# Mutating a minibinder against a DUF1508 domain-containing protein

The target is a DUF1508 domain-containing protein from Bacteroidota.

Target sequence: MKKPTYTIIEHEDGFNLRLLNENDELILGSTNYTTFKECEKFLATLKVHMCFQTNFCRTKNAKGKFGFEIRTCWDDLIAISNQYETRNEREEAMLEAFDSNKKAVFIYGKHPIQKPISLMHCA

Starting binder: NKLRRVMRLIRRIMKLVKGLDEEEAELVRMRIKKALRVLYRSNDKDEALRDVARDLRIILRFVRRALGIPPSEEDEEEEEED

Here is the predicted structure of the unmutated complex.
Amino acid sequence: MKKPTYTIIEHEDGFNLRLLNENDELILGSTNYTTFKECEKFLATLKVHMCFQTNFCRTKNAKGKFGFEIRTCWDDLIAISNQYETRNEREEAMLEAFDSNKKAVFIYGKHPIQKPISLMHCA
Amino acid sequence: NKLRRVMRLIRRIMKLVKGLDEEEAELVRMRIKKALRVLYRSNDKDEALRDVARDLRIILRFVRRALGIPPSEEDEEEEEED
Repeated sequence: MKKPTYTIIEHEDGFNLRLLNENDELILGSTNYTTFKECEKFLATLKVHMCFQTNFCRTKNAKGKFGFEIRTCWDDLIAISNQYETRNEREEAMLEAFDSNKKAVFIYGKHPIQKPISLMHCA
Repeated sequence: NKLRRVMRLIRRIMKLVKGLDEEEAELVRMRIKKALRVLYRSNDKDEALRDVARDLRIILRFVRRALGIPPSEEDEEEEEED
């Protein structure tokens, strides 16, 4: 059975983390980091912040779609969810994100990562 | 009442925070401050109080672990009352 995954996606100007569910559907993506190493090191930090329900900030965009953000206790934005059509779908996604964060394994693209990251414990 | 429970958890945490180094203590204070901002801003106070109490129990567990204090059975019972 497939597990949720964290992966790092390379962009023209940087890297970000993505959390995917068991069906490879996007749950959330982090903000961008300049290097792969910074992004990889941030995974442990992101996982700790996601242990706190009060760091999940509910949003509604201009098109009326529902989402959530992960913000630190200093109110720094560190991740943004997918967008959902209903409030209930967003609430289910928040629960899915919380649970998936605990179970997820790290995978870098289609190729093996030189140093796989094990599941991190909550602080 | 849920608010009294939240305040009791905060008092318990703040007693222990004095034993932490300043960086850890400041982080704990900031996490509590964030939780209280969420509670204040929420339109659904019952849900917010539940979320805040849960986060405060996680903070308390973290602080106890940092100080070498084992969890107690009484703390587990309080969580079940929710």

All structures and binding effects described here are computed predictions, not measurements.

## Mutant 1: R54E, D55N and I59F

Introduced into the starting binder, R54E, D55N and I59F produce a large predicted loss in binding. All three lie in helix 3. Originally, binder Arg54 touches target Phe98, and binder Ile59 rests against target Phe52. Binder Asp55 also touches Phe52, while hydrogen-bonding to the target's backbone at Gln53 and Thr54 and to the Thr54 side chain.

The mutant cannot be placed reliably on the target. Asparagine lacks the charge that helps aspartate accept hydrogen bonds, and phenylalanine needs more room than isoleucine, but the loss cannot be assigned to any one mutation.

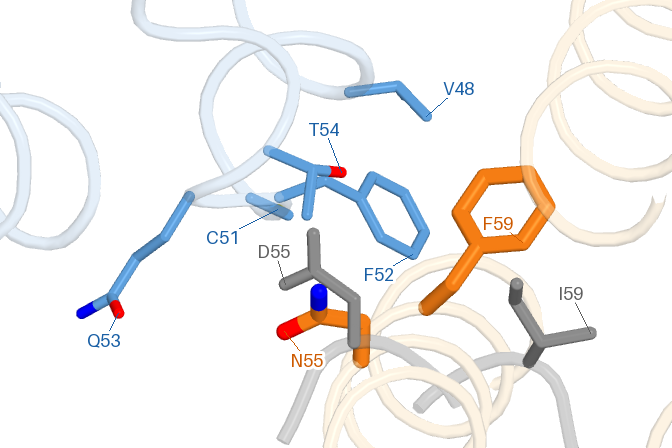
D55N and I59F near target Phe52, Gln53 and Thr54, with old side chains in gray, new ones in orange and target residues in blue. Dashes in these pictures mark polar contacts in a single prediction; a bond that most other predictions lack is treated as absent in the text.

## Mutant 2: A35E, V38N and D55L

With A35E, V38N and D55L, predicted recognition of the target is far poorer. In the starting binder's helix 2, Ala35 grazes target Thr54 and Val38 sits against it. The mutations make both positions polar and replace binder Asp55 with a side chain that cannot form hydrogen bonds. No trustworthy complex emerges, plausibly because the chemistry around Thr54 is reversed on several sides at once.

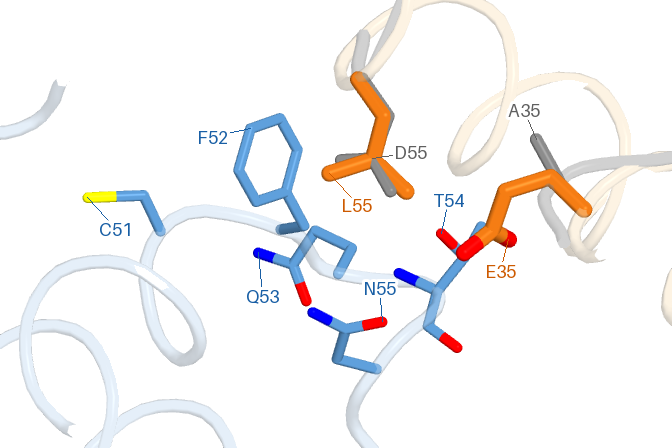
D55L and A35E laid onto the earlier design's pose, near target Phe52, Gln53 and Thr54.

## Mutant 3: K34Y and I58M

The mutant carrying K34Y and I58M looks like a much worse binder in the predictions. Binder Lys34, in helix 2, normally lies along target Cys73 and hydrogen-bonds to the backbone of target Thr72. Binder Ile58, in helix 3, touches target Phe52.

The new binding mode is too uncertain to inspect. A rigid tyrosine ring may be a poor substitute for lysine's flexible reach to the target loop, although the methionine could also contribute.

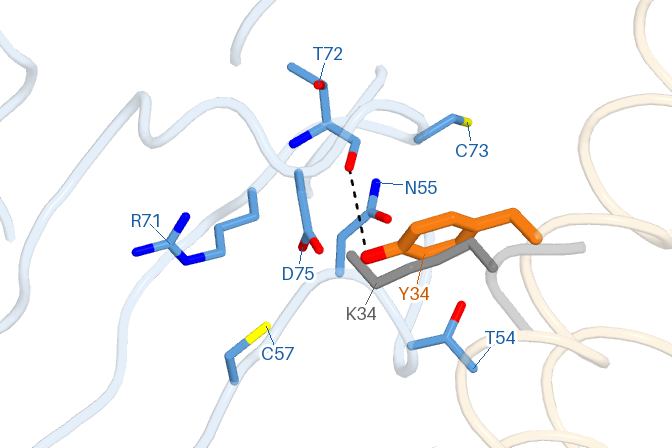
K34Y near target Thr72, Cys73 and Asp75.

## Mutant 4: R31N

The R31N mutant is predicted to be a far weaker binder than the working design, which is still the starting sequence. Binder Arg31, in helix 2, lies against target Phe52 and Cys73, and with asparagine there the model finds no convincing arrangement. Arginine has a long hydrocarbon stem and a flat tip, both able to cover nonpolar surface. Asparagine is probably too short and polar to do that job.

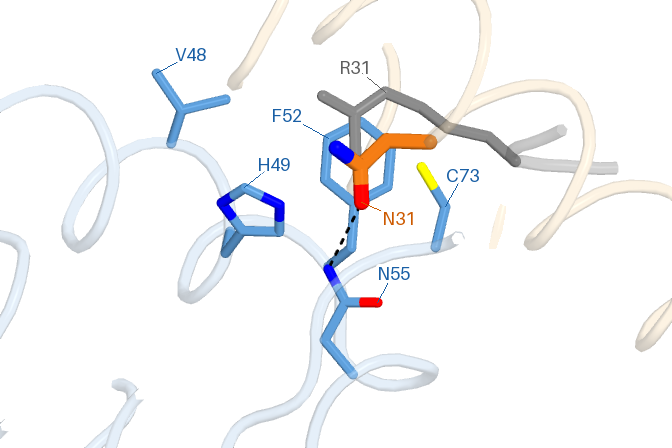
R31N near target Phe52, Asn55 and Cys73.

## Mutant 5: M30A and E80A

Once M30A and E80A are made, the modelled interaction is strengthened. Binder Ala30, in helix 2, touches target Cys73 and Trp74 just as methionine did. Further along that helix, binder Lys34 and Arg37 gain salt bridges with target Asp75. Binder position 80, in helix 4, has no lasting contact with the target in either form.

The smaller side chain at 30 may let the target loop settle closer, though the two mutations are not tested separately. Both are carried forward into the working design.

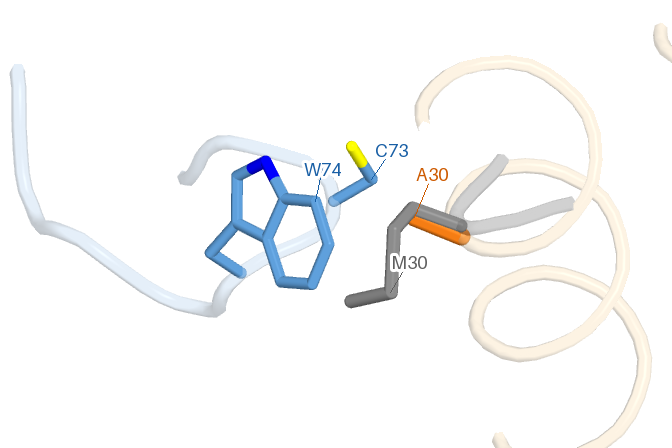
M30A beside target Cys73 and Trp74.

## Mutant 6: L27F

Given L27F, the mutant is expected to fall far short of the working design. Binder Leu27, in helix 2, only brushes target Cys73 here, whereas phenylalanine meets target Phe52 and Trp74. Binder Arg31 gains hydrogen bonds to target Thr54 and Asn55, and binder Lys34 gains one to the Thr54 backbone.

However, binder Arg37 loses its salt bridge with target Asp75, and binder Asp55 no longer fits snugly against Thr54. The ring seems to rearrange the interface at a cost that the new contacts do not repay.

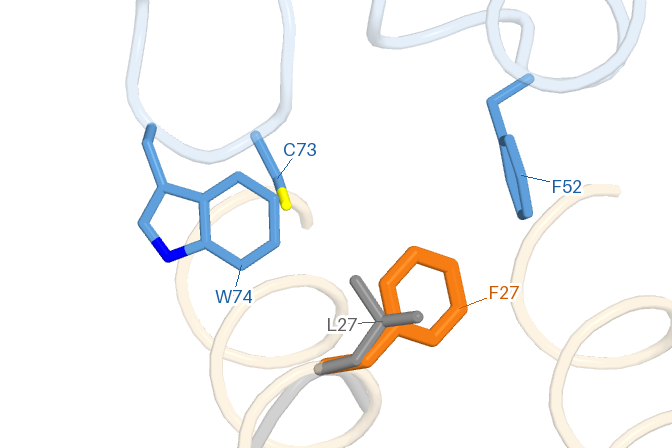
L27F among target Phe52, Cys73 and Trp74.

## Mutant 7: R31H, V38A and I58Y

Introduced together, R31H, V38A and I58Y produce a large drop in predicted binding. Histidine shortens the binder side chain that spans target Phe52 and Cys73, alanine trims the one against target Thr54, and tyrosine adds bulk beside Phe52. The complex cannot be modelled with any assurance. The result fits a need for reach at binder position 31, but does not isolate it.

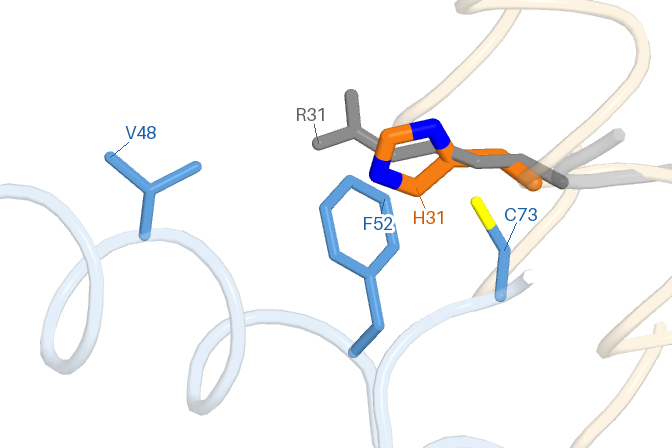
R31H laid onto the earlier design's pose, near target Val48, Phe52 and Cys73.

## Mutant 8: A30I and D55N

In the mutant with A30I and D55N, computed recognition of the target is poorer. The binder adopts a different pose, in which Ile30 has left target Cys73 and Trp74, and Asn55 keeps none of aspartate's contacts with target Phe52, Gln53 and Thr54. A branched side chain at 30 could crowd the loop, or the neutral amide at 55 could weaken a polar anchor. Either might displace the binder.

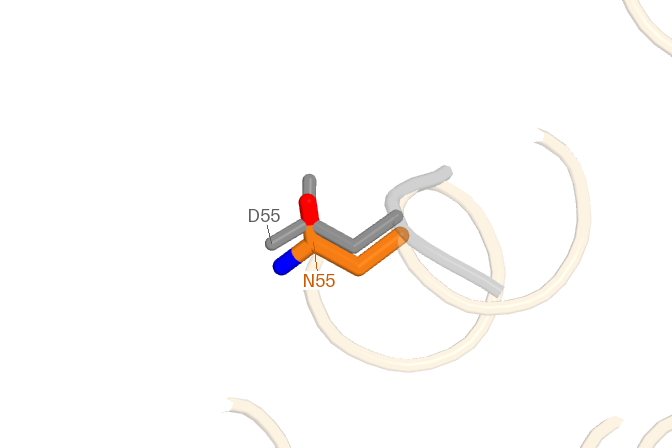
D55N with the old binder laid onto the new pose, where no target residue is close enough to be drawn.

## Mutant 9: I58L

The I58L mutant looks like a better binder than the working design in the predictions. Binder Leu58 keeps isoleucine's contact with target Phe52 and also reaches target Cys51. The two side chains are equal in size, but leucine branches further from the backbone and is more at home in a helix. The gain probably reflects a better-shaped fit to this nonpolar patch, and I58L joins the working design.

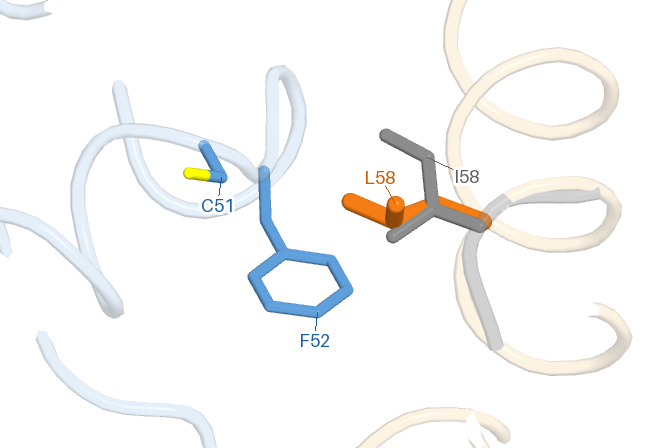
I58L against target Cys51 and Phe52.

## Mutant 10: L27F

Made alongside Leu58, L27F gives a binder predicted to be much weaker than the working design. Binder position 27 trades its contact with target Trp74 for one with target Phe52, while binder Phe62, in helix 3, loses touch with Phe52. Binder Arg31 and Lys34 form the same extra hydrogen bonds as in mutant 6. The added ring may be competing with Phe62 for the target's aromatic surface.

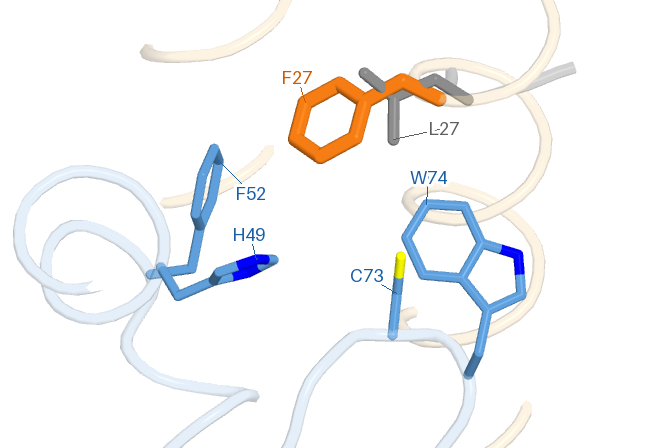
L27F near target His49, Phe52, Cys73 and Trp74.

## Mutant 11: R31Q and I59L

Once R31Q and I59L are made, the predicted interaction is severely undermined. Binder Gln31 still touches target Phe52 and Cys73 and adds hydrogen bonds to target Thr54 and Asn55. Binder Leu59 stays against Phe52, and binder Lys34 also bonds to Asn55.

The visible cost is that binder Asp55 loses its close fit against Thr54, which hardly explains so large a drop. Extra hydrogen bonds need not help, since polar groups must give up water to form them.

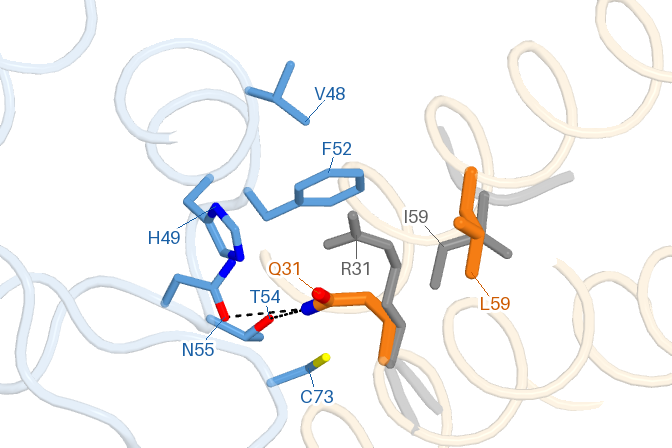
R31Q and I59L near target Phe52, Thr54, Asn55 and Cys73.

## Mutant 12: R31Q

Given R31Q alone, the mutant is expected to fall short of the working design. Binder Gln31 retains the contacts with target Phe52 and Cys73 and hydrogen-bonds to target Asn55, so the contacts reveal no obvious defect. Arginine's extra length or charge may matter. The loss is milder than with asparagine, which is shorter still. It is also milder than in mutant 11, suggesting that I59L adds to the damage there.

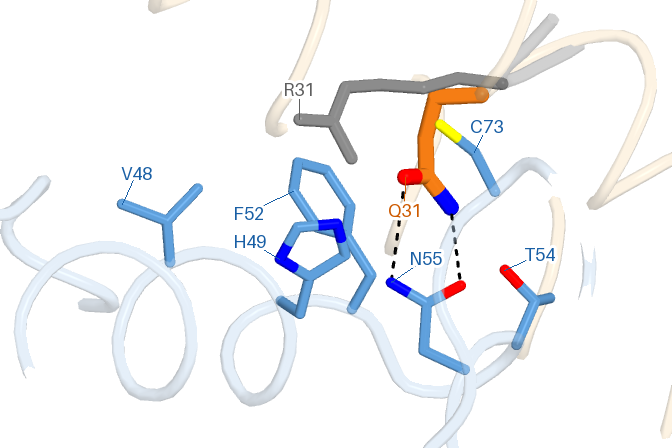
R31Q near target Phe52, Asn55 and Cys73.

## Mutant 13: A30P, E73P and D75E

Introduced into the working design, A30P, E73P and D75E produce a large computed loss in binding. Binder positions 73 and 75, in helix 4, stay clear of the target before and after. Binder Pro30 still touches target Cys73 and Trp74, but binder Leu27 loses Trp74 and binder Phe62 loses target Phe52. Binder Arg54 now meets target Phe98, close to the like charge of target Lys102.

Proline cannot donate a helical backbone hydrogen bond, so a distortion of helix 2 is a plausible, though unisolated, cause.

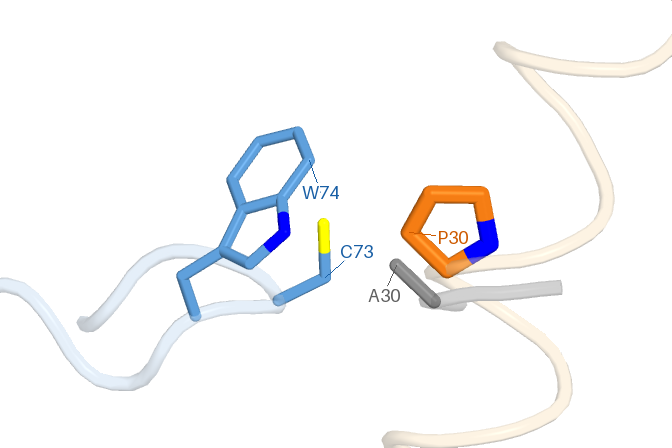
A30P beside target Cys73 and Trp74.

## Mutant 14: L27F, R31Q and D51A

With L27F, R31Q and D51A together, predicted recognition of the target is about the same as in the working design. Binder Phe27 leaves target Trp74 and nestles among target Val48, His49, Phe52 and Cys73. Binder Gln31 keeps arginine's contacts and bonds to target Thr54 and Asn55, while binder Ala51, in helix 3, touches target Gln53 as aspartate did. Binder Glu47 is no longer near the like charge of target Glu91, but binder Asp55 loosens against Thr54.

Two mutations that are each unfavorable alone are thus tolerated here. Perhaps the shorter Gln31 makes room for the ring, or D51A offsets their cost. The working design stays unchanged.

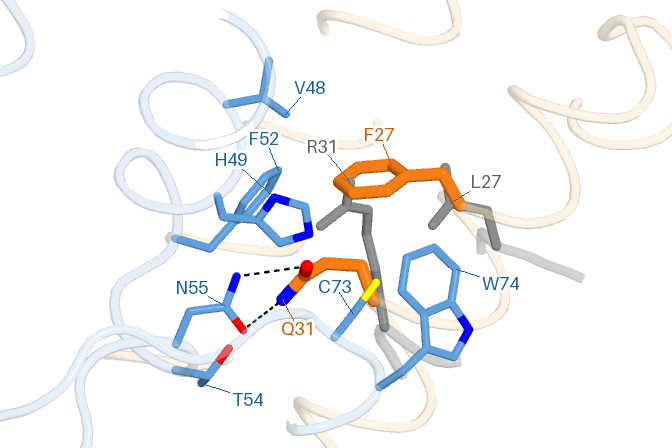
R31Q and L27F among target Val48, His49, Phe52, Asn55 and Cys73.

## Mutant 15: V28A, D51A and R54Q

The mutant with V28A, D51A and R54Q looks like a better binder than the working design in the predictions. Binder Arg54 only skims target Gln53, whereas Gln54 hydrogen-bonds to it. Binder Ala51 keeps its contact with Gln53, and binder position 28, in helix 2, makes no persistent target contact before or after.

Neutral side chains may suit the uncharged Gln53 better than charged ones, although the individual contributions are unresolved. All three mutations enter the working design.

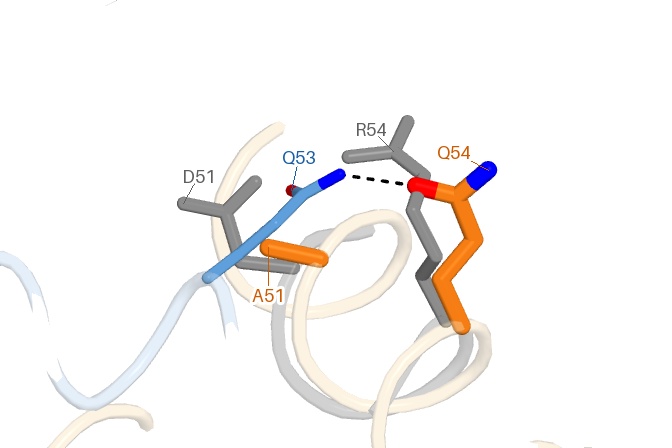
D51A and R54Q around target Gln53.

## Mutant 16: L27F

In this background, the L27F mutant is predicted to be a far weaker binder than the working design. Binder Phe27 keeps leucine's contact with target Trp74 and adds target Phe52. Binder Arg31 and Lys34 again take up hydrogen bonds around target Thr54, and binder Ala51 loses target Gln53.

Since Ala51 is already present, it is not enough to rescue the ring here. That points toward Gln31 as the accommodating neighbor in mutant 14.

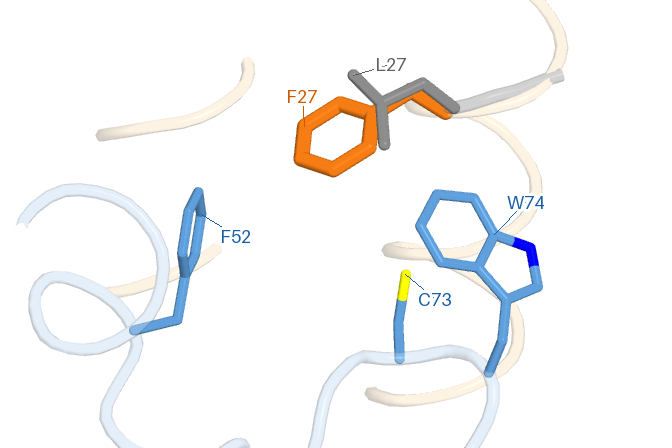
L27F beside target Phe52, Cys73 and Trp74.

## The final design

The best design overall is mutant 15, which carries V28A, M30A, D51A, R54Q, I58L and E80A. It is predicted to bind far better than the starting sequence, and its interface is modelled with confidence.

Final binder: NKLRRVMRLIRRIMKLVKGLDEEEAELARARIKKALRVLYRSNDKDEALRAVAQDLRLILRFVRRALGIPPSEEDEEEEAED

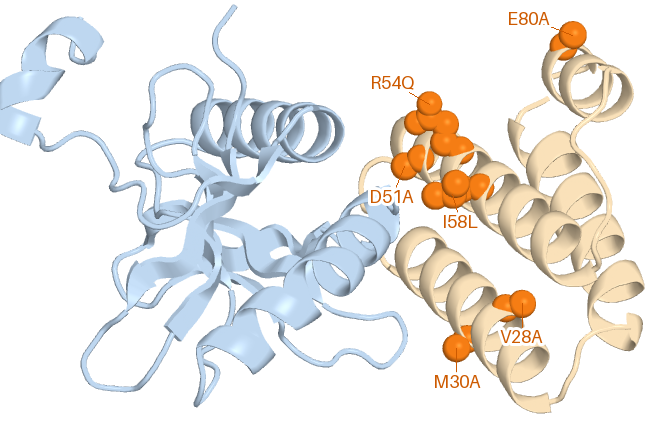
The whole final complex, with the target in pale blue, the binder in pale orange and the side chains that differ from the start as orange spheres.

## What this target wants from a binder

The predictions favor a close-fitting nonpolar surface around target Phe52. Binder Leu58, Ile59 and Phe62 supply it from helix 3, extending to target Cys51 and Val48, and the long Arg31 side chain spans Phe52 and Cys73 from helix 2.

At the target's Thr72 to Asp75 loop, they favor binder Leu27 against Trp74, a small Ala30 beside Cys73 and Trp74, and positively charged Lys34 and Arg37 paired with Asp75. At target Gln53 and Thr54, they favor binder Asp55 as a hydrogen-bond acceptor, with nonpolar Val38 and neutral Ala51 and Gln54 nearby. Several of these preferences rest on combined mutations.

The predictions argue against shortening binder Arg31 or placing phenylalanine at 27 while Arg31 remains. More tentatively, they disfavor replacing Asp55 or Lys34, isoleucine or proline at 30, methionine or tyrosine at 58, and leucine or phenylalanine at 59. New hydrogen bonds from binder position 31 to target Thr54 and Asn55 never accompany a predicted gain, so the existing fit is worth protecting before adding contacts.